# Three helices against a MarR family regulator

The starting design was a 63-residue minibinder whose three helices lay against a largely helical patch of a DNA-binding MarR family transcriptional regulator from Streptomyces. All structures and outcomes described here are computed predictions, plausible but never measured.

Target sequence: MATHTAQNTRYEELARQLTGIGAVKRDLARILPPHCPPGAAAVLTVLDRHGEMRLSRLTEYMAVDISVSSRHVAHVAQRGWIDRETDPGDGRCRILRLTDEGRAVLTELGARYTDALEKALADWSAEDIDALNTLLARLRSSF

Starting binder: SRRRKRRNDEFLERVFEEEQEWGKKNGDPKRAAFAFFFMFLAVGVDPDDDAIAFLKFLELLSQ

Predicted complex (target, then binder):
């Protein structure tokens, strides 16, 4: 329901703050190294979570067009982060498998993001972090 | 939102639920959050939808 004018001002400020979160996202995205763009990181993540699989299965997990997933797969394969092996049961199909180098990339990415978050929030008290998490969870559950 | 969910919104909601379950099962909420974040970055996004997806990332990260 429409409420007091002061309440509407609070909702307008909340909307501005939520819109401003895009700038934080962009800052975090710049932590990805140029040689591991988001699509490459996503491919490695799916294989880490679900194990080796065919390209068609990977495409299903990523919910993108097969041409998009093929480009990401080619990129990570060229870097040696995955192997592409012919399926012994079907010579026309390839099995995608994460390599040790690919696993090391994921570990490095996690460390970069953890370090960045710790540095960015270094002057936040634990109480403030907990309060933010509580309010964010409450906000999410309201929708 | 009264808007119909977009294909990307449905995808990210599914990934959020999967990573929340995975993080709980494996005791590793940070790894779950980063998996969601990488999927979020990989999807082309409408700027108006970024805030909701980023809040999901922060929620996973805080668990």
């Amino acid at each position: 329901m429409a409420t007091h004018t002061a309440q509407n001002t609070r909702y307008e400020e909340l909307a501005r703050q939520l819109t401003g979160i895009g700038a934080v996202k962009r800052d975090l995205a710049r932590i990805l190294p140029p040689h591991c763009p988001p699509g490459a990181a996503a491919v490695l993540t799916v294989l880490d979570r679900h194990g080796e699989m065919r390209l068609s299965r990977l495409t299903e997990y990523m919910a993108v067009d097969i041409s998009v997933s093929s480009r990401h797969v080619a990129h990570v394969a060229q870097r040696g982060w995955i192997d592409r092996e012919t399926d012994p049961g079907d010579g026309r199909c390839r099995i995608l498998r994460l390599t040790d180098e690919g696993r090391a990339v994921l570990t490095e990415l996690g460390a970069r993001y953890t370090d960045a978050l710790e540095k960015a929030l270094a002057d936040w008290s634990a109480e403030d972090i907990d309060a933010l998490n509580t309010l964010l969870a409450r906000l999410r559950s309201s929708f | 939102s009264r808007r119909r969910k977009r294909r990307n919104d449905e995808f990210l909601e599914r990934v959020f639920e999967e990573e929340q379950e995975w993080g709980k099962k494996n005791g590793d909420p940070k790894r779950a959050a980063f998996a969601f974040f990488f999927m979020f970055l990989a999807v082309g996004v409408d700027p108006d939808d970024d805030a909701i997806a980023f809040l999901k990332f922060l929620e996973l990260l805080s668990q």

The binder's middle helix set Phe34, Phe37, Phe38 and Met39 against a mostly hydrophobic surface that included the target's Leu28, Ala41, Val46 and Tyr113. On the first helix, Glu19 formed a salt bridge with target Arg49. The third helix covered target Ile21 and Leu136, and paired acidic side chains with target Lys25 and Arg140.

Each step below mutated the parent, meaning the best binder up to that point.

## Beside target Lys25 and Arg140

By the model's reckoning, the variant with arginine in place of Phe40 was a weaker binder than the parent. The phenyl ring had rested on target Lys25, whereas the variant could not be placed reliably. Bringing a positive charge up to a lysine may have been the trouble.

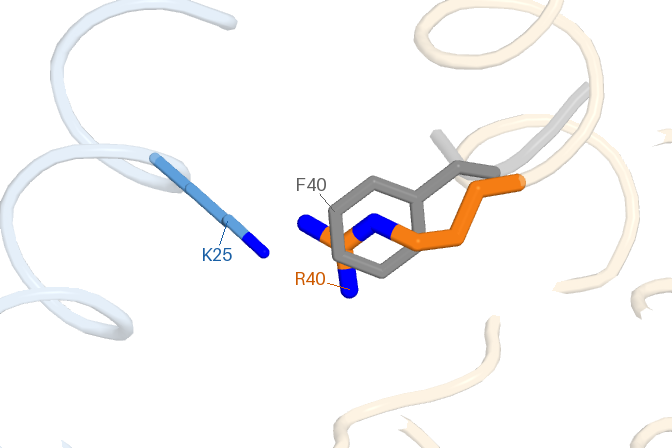
Arginine in place of Phe40 near target Lys25, with the old side chain gray, the new one orange and target residues blue. Only one of the repeated predictions is pictured each time, with dashes for its possible hydrogen bonds; only those that persist from model to model count as bonds in the text.

Tryptophan in place of Phe40 was evaluated next, and the result was a tighter predicted binder, which became the parent. Tryptophan also leaned on target Lys25, and its larger, electron-rich ring plausibly suited the lysine's carbon chain and charge better. Elsewhere, binder Phe38 reached target Leu32, while binder Phe54 left target Leu28.

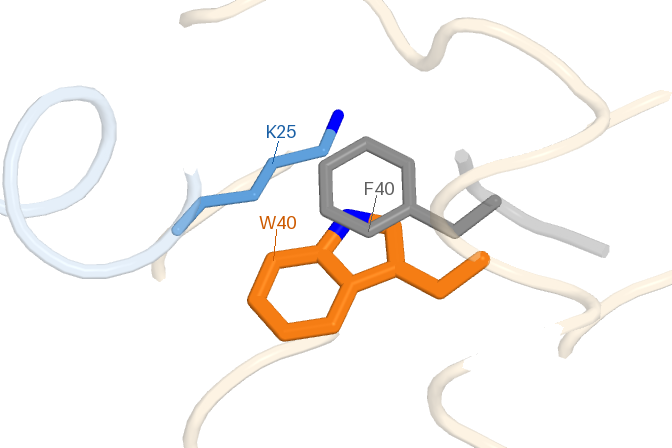
Tryptophan in place of Phe40, beside target Lys25.

According to the prediction, asparagine in place of Glu59 made the binder worse at holding the target. Glu59 had paired with target Arg140 in the starting design, but it had no lasting partner in this parent, and neither did asparagine. The contacts leave the loss unexplained, though longer-range attraction may have mattered.

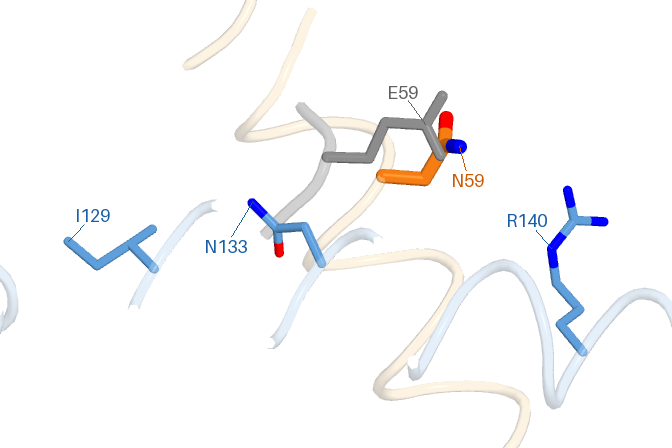
Asparagine in place of Glu59, with target Ile129, Asn133 and Arg140.

## The first helix at target Arg49 and His50

Aspartate in place of Glu19 produced far looser predicted binding than the parent's. Glutamate had both lain against target Arg49 and formed a salt bridge with it, and the variant had no dependable pose. Aspartate keeps the charge but is one carbon shorter, which suggests that reach mattered.

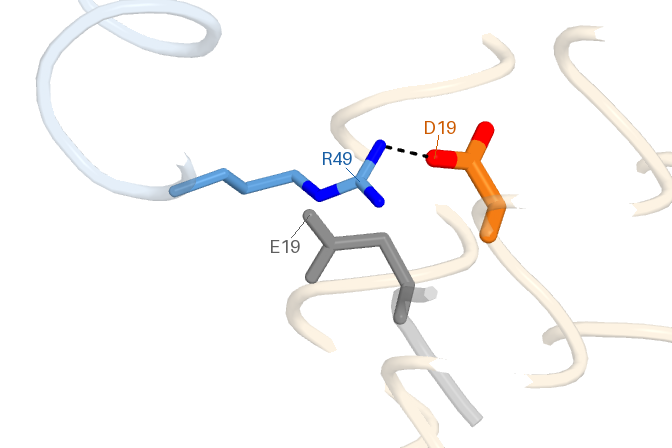
Aspartate in place of Glu19, with target Arg49.

With histidine swapped in for Glu18, the design ended up a much weaker binder in the model. Glu18 had only grazed target His50, and the variant's placement was uncertain. So light a contact hardly explains the drop, although a negative charge may have helped near target Arg49.

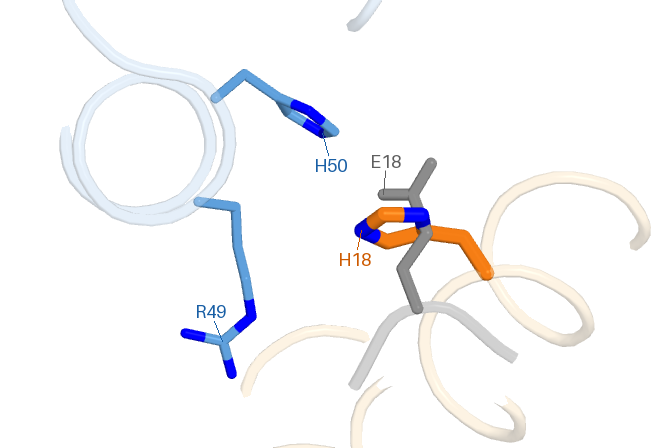
Histidine in place of Glu18, with target Arg49 and His50.

## The middle helix around target Thr45

As the model reckoned it, threonine in place of Lys30 together with aspartate in place of Met39 gave a weaker binder. Lys30's salt bridge to target Glu118 disappeared, and threonine merely brushed target Thr114. Met39 had nestled against target Ala42, Thr45 and Val46, while aspartate scarcely reached Ala42. A short, charged side chain probably suited that surface poorly, but the step did not separate the two mutations.

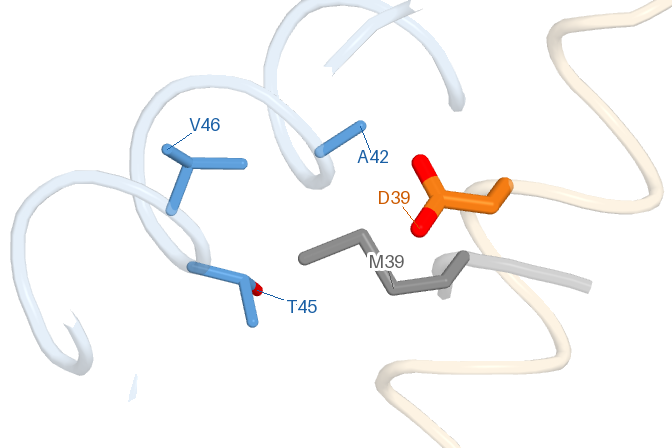
Aspartate in place of Met39, with target Ala42, Thr45 and Val46.

The next step evaluated histidine in place of Phe38, and the resulting binder was predicted to be tighter, so it became the parent, with Trp40 retained. Histidine kept the old ring's contacts with target Ala41 and Tyr113, gave up Leu32 and Leu109, and added hydrogen bonds to target Thr45 and Tyr113. Both of those carry hydroxyl groups, so a ring with polar nitrogens probably matched the site better than a plain hydrocarbon. Binder Met39 also picked up target Met62.

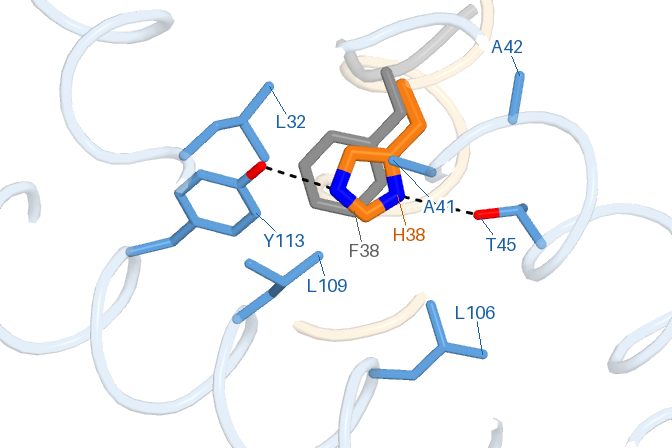
Histidine in place of Phe38, among target Leu32, Ala41, Thr45, Leu109 and Tyr113.

## Across the flanking helices and the center

Leucine in place of Phe54, according to the prediction, left the binder about as good at holding the target, and the parent stayed. Leucine preserved the contact with target Val24 and added Ile21. Either hydrophobic side chain seemed adequate on this aliphatic patch.

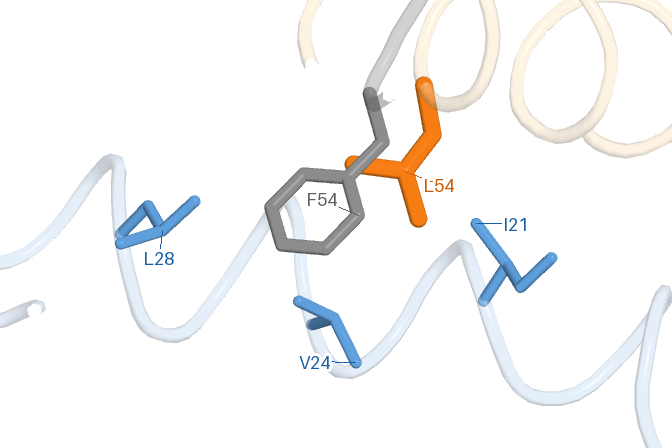
Leucine in place of Phe54, with target Ile21, Val24 and Leu28.

Compared with the parent, leucine in place of Glu18 produced much looser computed binding. Glutamate had made only glancing contact with target His50, and the model could not settle on a pose for the variant. As with histidine, the missing charge was a possible cause.

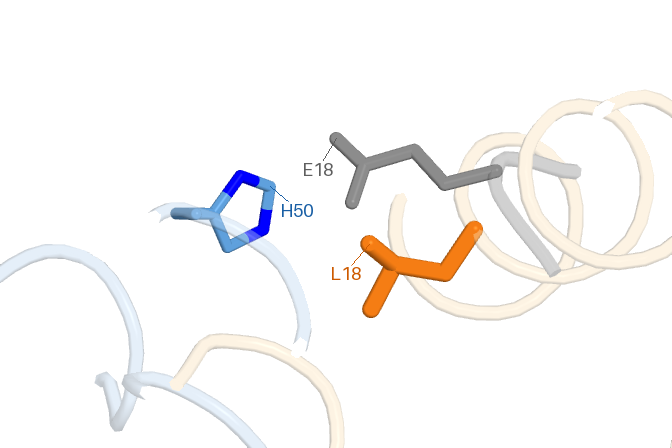
Leucine in place of Glu18 near target His50, with the variant laid onto the parent's pose.

Once glutamate was swapped in for Met39, the design ended up a far weaker predicted binder. Methionine had fitted against target Ala42, Thr45, Val46 and Met62, whereas glutamate only skimmed that area. Here position 39 changed alone, which strengthened the inference that this largely nonpolar site disfavors an acid, a group that is costly to take out of water.

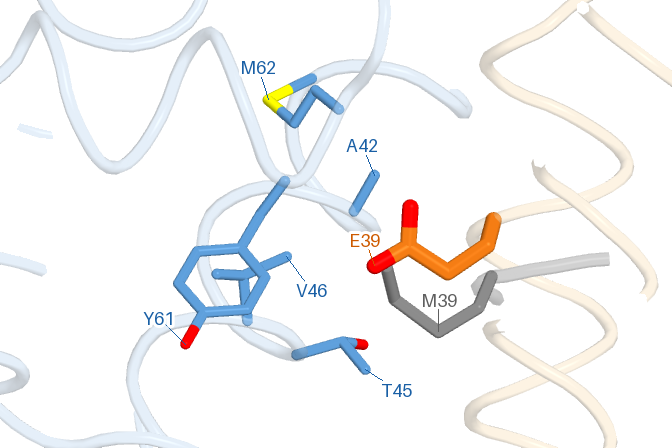
Glutamate in place of Met39, with target Ala42, Thr45, Val46, Tyr61 and Met62.

By the model's estimate, the variant with arginine in place of Leu55 was a weaker binder. Leucine had sat against target Leu132, Asn133 and Leu136. Arginine kept only Leu136 of these and added target Ala137, and its charged tip was probably a poorer match for the leucine-lined surface.

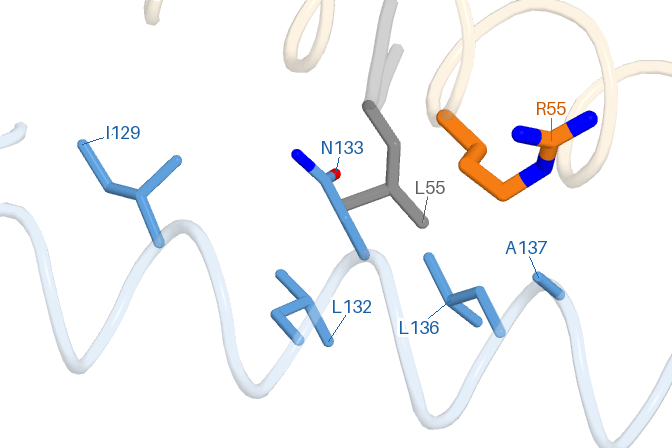
Arginine in place of Leu55, with target Leu132, Asn133, Leu136 and Ala137.

When lysine in place of Ala35 was evaluated, the result was a looser modelled binder. Alanine had hardly touched target Thr45 and Arg49, while lysine pressed on both and hydrogen-bonded to target His50. However, it put a positive charge beside Arg49, and packing was lost between binder Glu19 and that arginine, and between binder Met39 and target Thr45. Repulsion and crowding may have outweighed the new contacts.

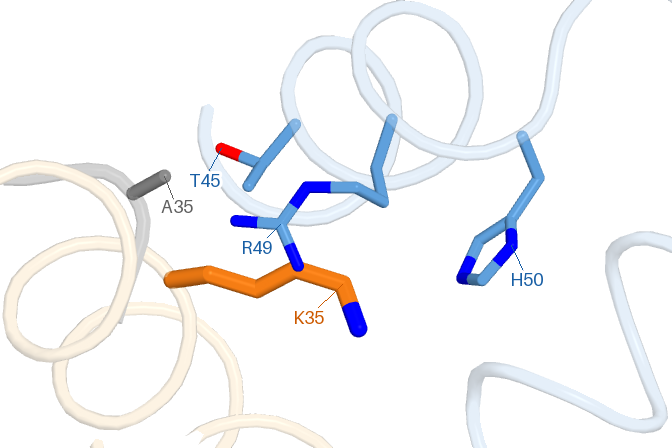
Lysine in place of Ala35, with target Thr45, Arg49 and His50.

Histidine in place of Glu18, now tried on the parent carrying His38, was predicted to make the binder worse at holding the target. This time histidine lay against target Arg49 and His50, where glutamate had only brushed His50. Closer contact apparently could not replace what the acid supplied.

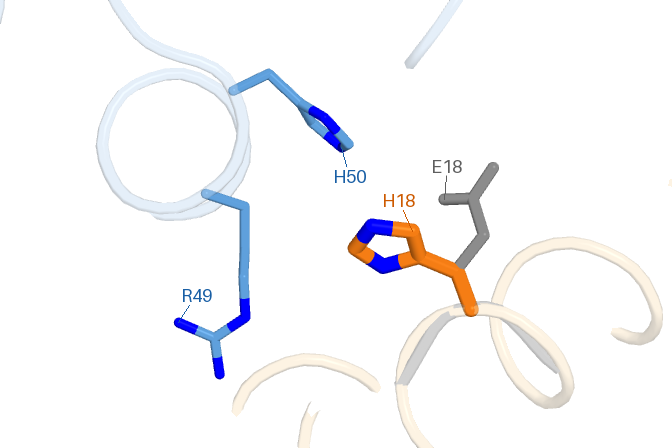
Histidine in place of Glu18 by target Arg49 and His50, with the parent laid onto the new pose.

Threonine in place of Ala51 produced roughly equivalent predicted binding and was not kept. Alanine had grazed target Ile21, and threonine rested on target Leu18. There seemed to be room for a slightly larger side chain, but little to gain from it.

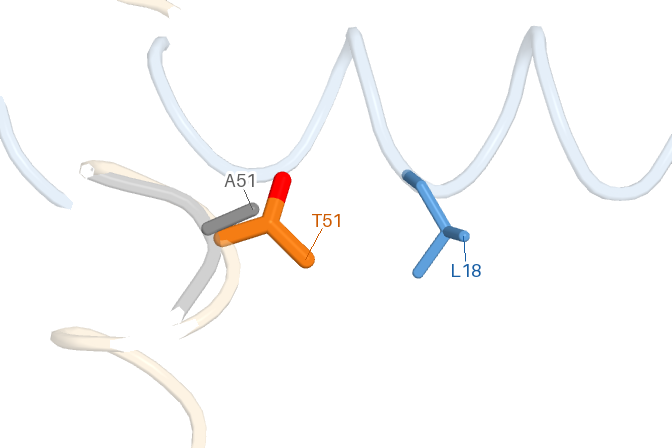
Threonine in place of Ala51 by target Leu18, with the parent laid onto the new pose.

## Around target Leu28 and Tyr113, and off the interface

With tryptophan swapped in for Phe37, the binder ended up weaker in the prediction. Tryptophan retained the contacts with target Leu28 and Tyr113, reached target Lys25 and Ala29, and hydrogen-bonded to Tyr113. Those additions do not explain a loss, but the bulky ring may have been awkward to accommodate.

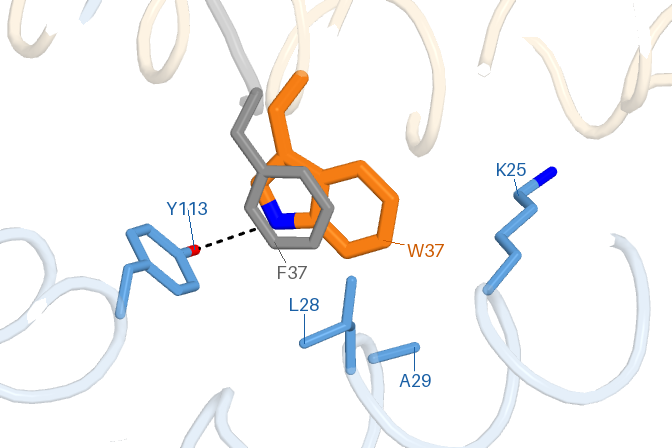
Tryptophan in place of Phe37, with target Lys25, Leu28, Ala29 and Tyr113.

The model judged the variant with alanine in place of Val15 a weaker binder than the parent. Neither residue touched the target consistently, so any cause was probably indirect. Binder Met39 lost contact with target Met62, hinting that valine helped support the binder's own shape.

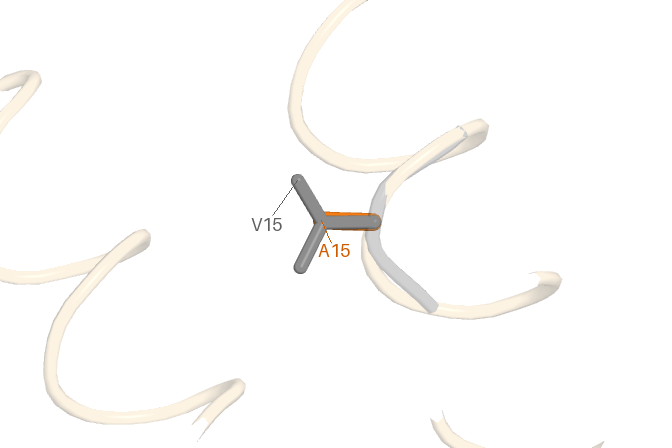
Alanine in place of Val15, with the parent laid onto the new pose and no target residue near enough to draw.

Arginine in place of Asp9 and leucine in place of Phe37 were evaluated together, and the result was a far tighter predicted binder, which became the parent. Position 9 had no regular target partner before or after, and leucine touched target Leu28 and Tyr113 just as phenylalanine had. Around them, binder Trp40 gained target Leu28, binder His38 gained target Leu109, and binder Phe11 gained target Tyr61. The smaller leucine may have let its neighbors settle closer, or Arg9 may have acted through charge or helix stability. Neither was tested alone.

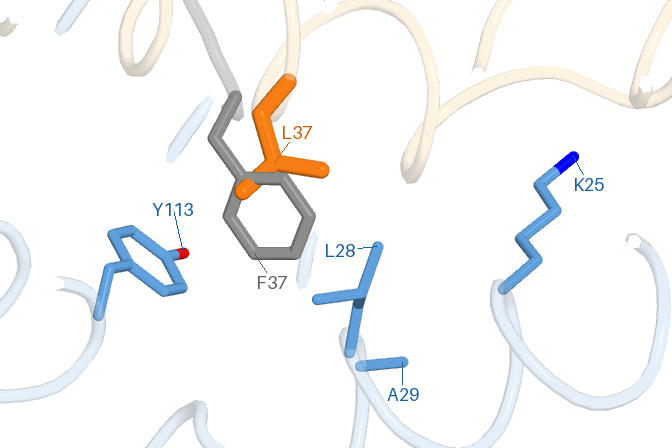
Leucine in place of Phe37, with target Lys25, Leu28, Ala29 and Tyr113.

According to the prediction, phenylalanine in place of His38 plus serine in place of Leu41 made the binder far worse at holding the target. Phenylalanine regained target Leu32 but forfeited the hydrogen bonds to target Thr45 and Tyr113. Leu41 had covered target Lys25, Leu28, Ala29 and Pro38, of which serine kept only Pro38. The earlier comparison at position 38 suggests that losing histidine contributed, though each mutation's share is unknown.

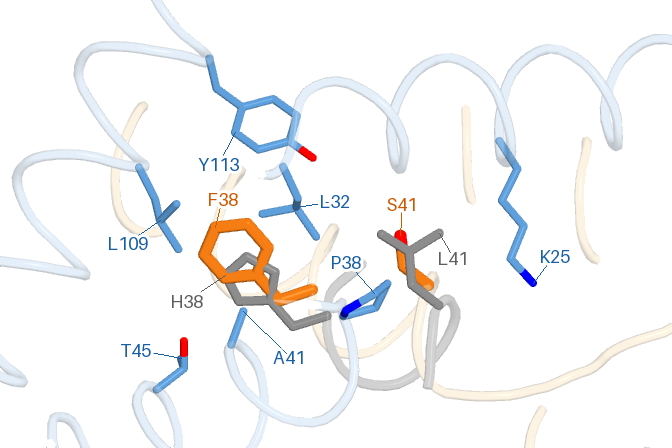
Phenylalanine in place of His38 and serine in place of Leu41, with target Lys25, Leu32, Pro38, Thr45 and Tyr113.

## What the target wants from a binder

The best design carried Arg9, Leu37, His38 and Trp40, and was predicted to bind far better than the start, with a confidently modelled interface.

Its sequence: SRRRKRRNREFLERVFEEEQEWGKKNGDPKRAAFAFLHMWLAVGVDPDDDAIAFLKFLELLSQ

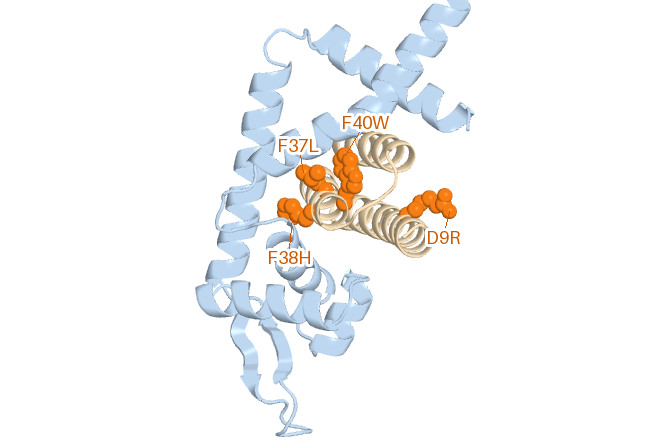
The whole final complex, with the target pale blue, the binder pale orange and the side chains that differ from the start as orange spheres.

The predictions favor a mostly hydrophobic middle helix, with histidine at binder position 38 to hydrogen-bond with target Thr45 and Tyr113. Beside it, they favor methionine at 39 and a broad aromatic ring at 40, over target Lys25. Leucines at 37 and 41 appear to suit the surface around target Leu28, though that evidence came from paired mutations.

On the binder's flanks, the predictions favor glutamate at 18, at 19, where it reaches target Arg49, and at 59, near target Arg140. They also favor valine at 15 and leucine at 55, while accepting alanine or threonine at 51 and phenylalanine or leucine at 54. They disfavor acids at 39, positive charges at 35, 40 or 55, a shortened acid at 19, and tryptophan at 37.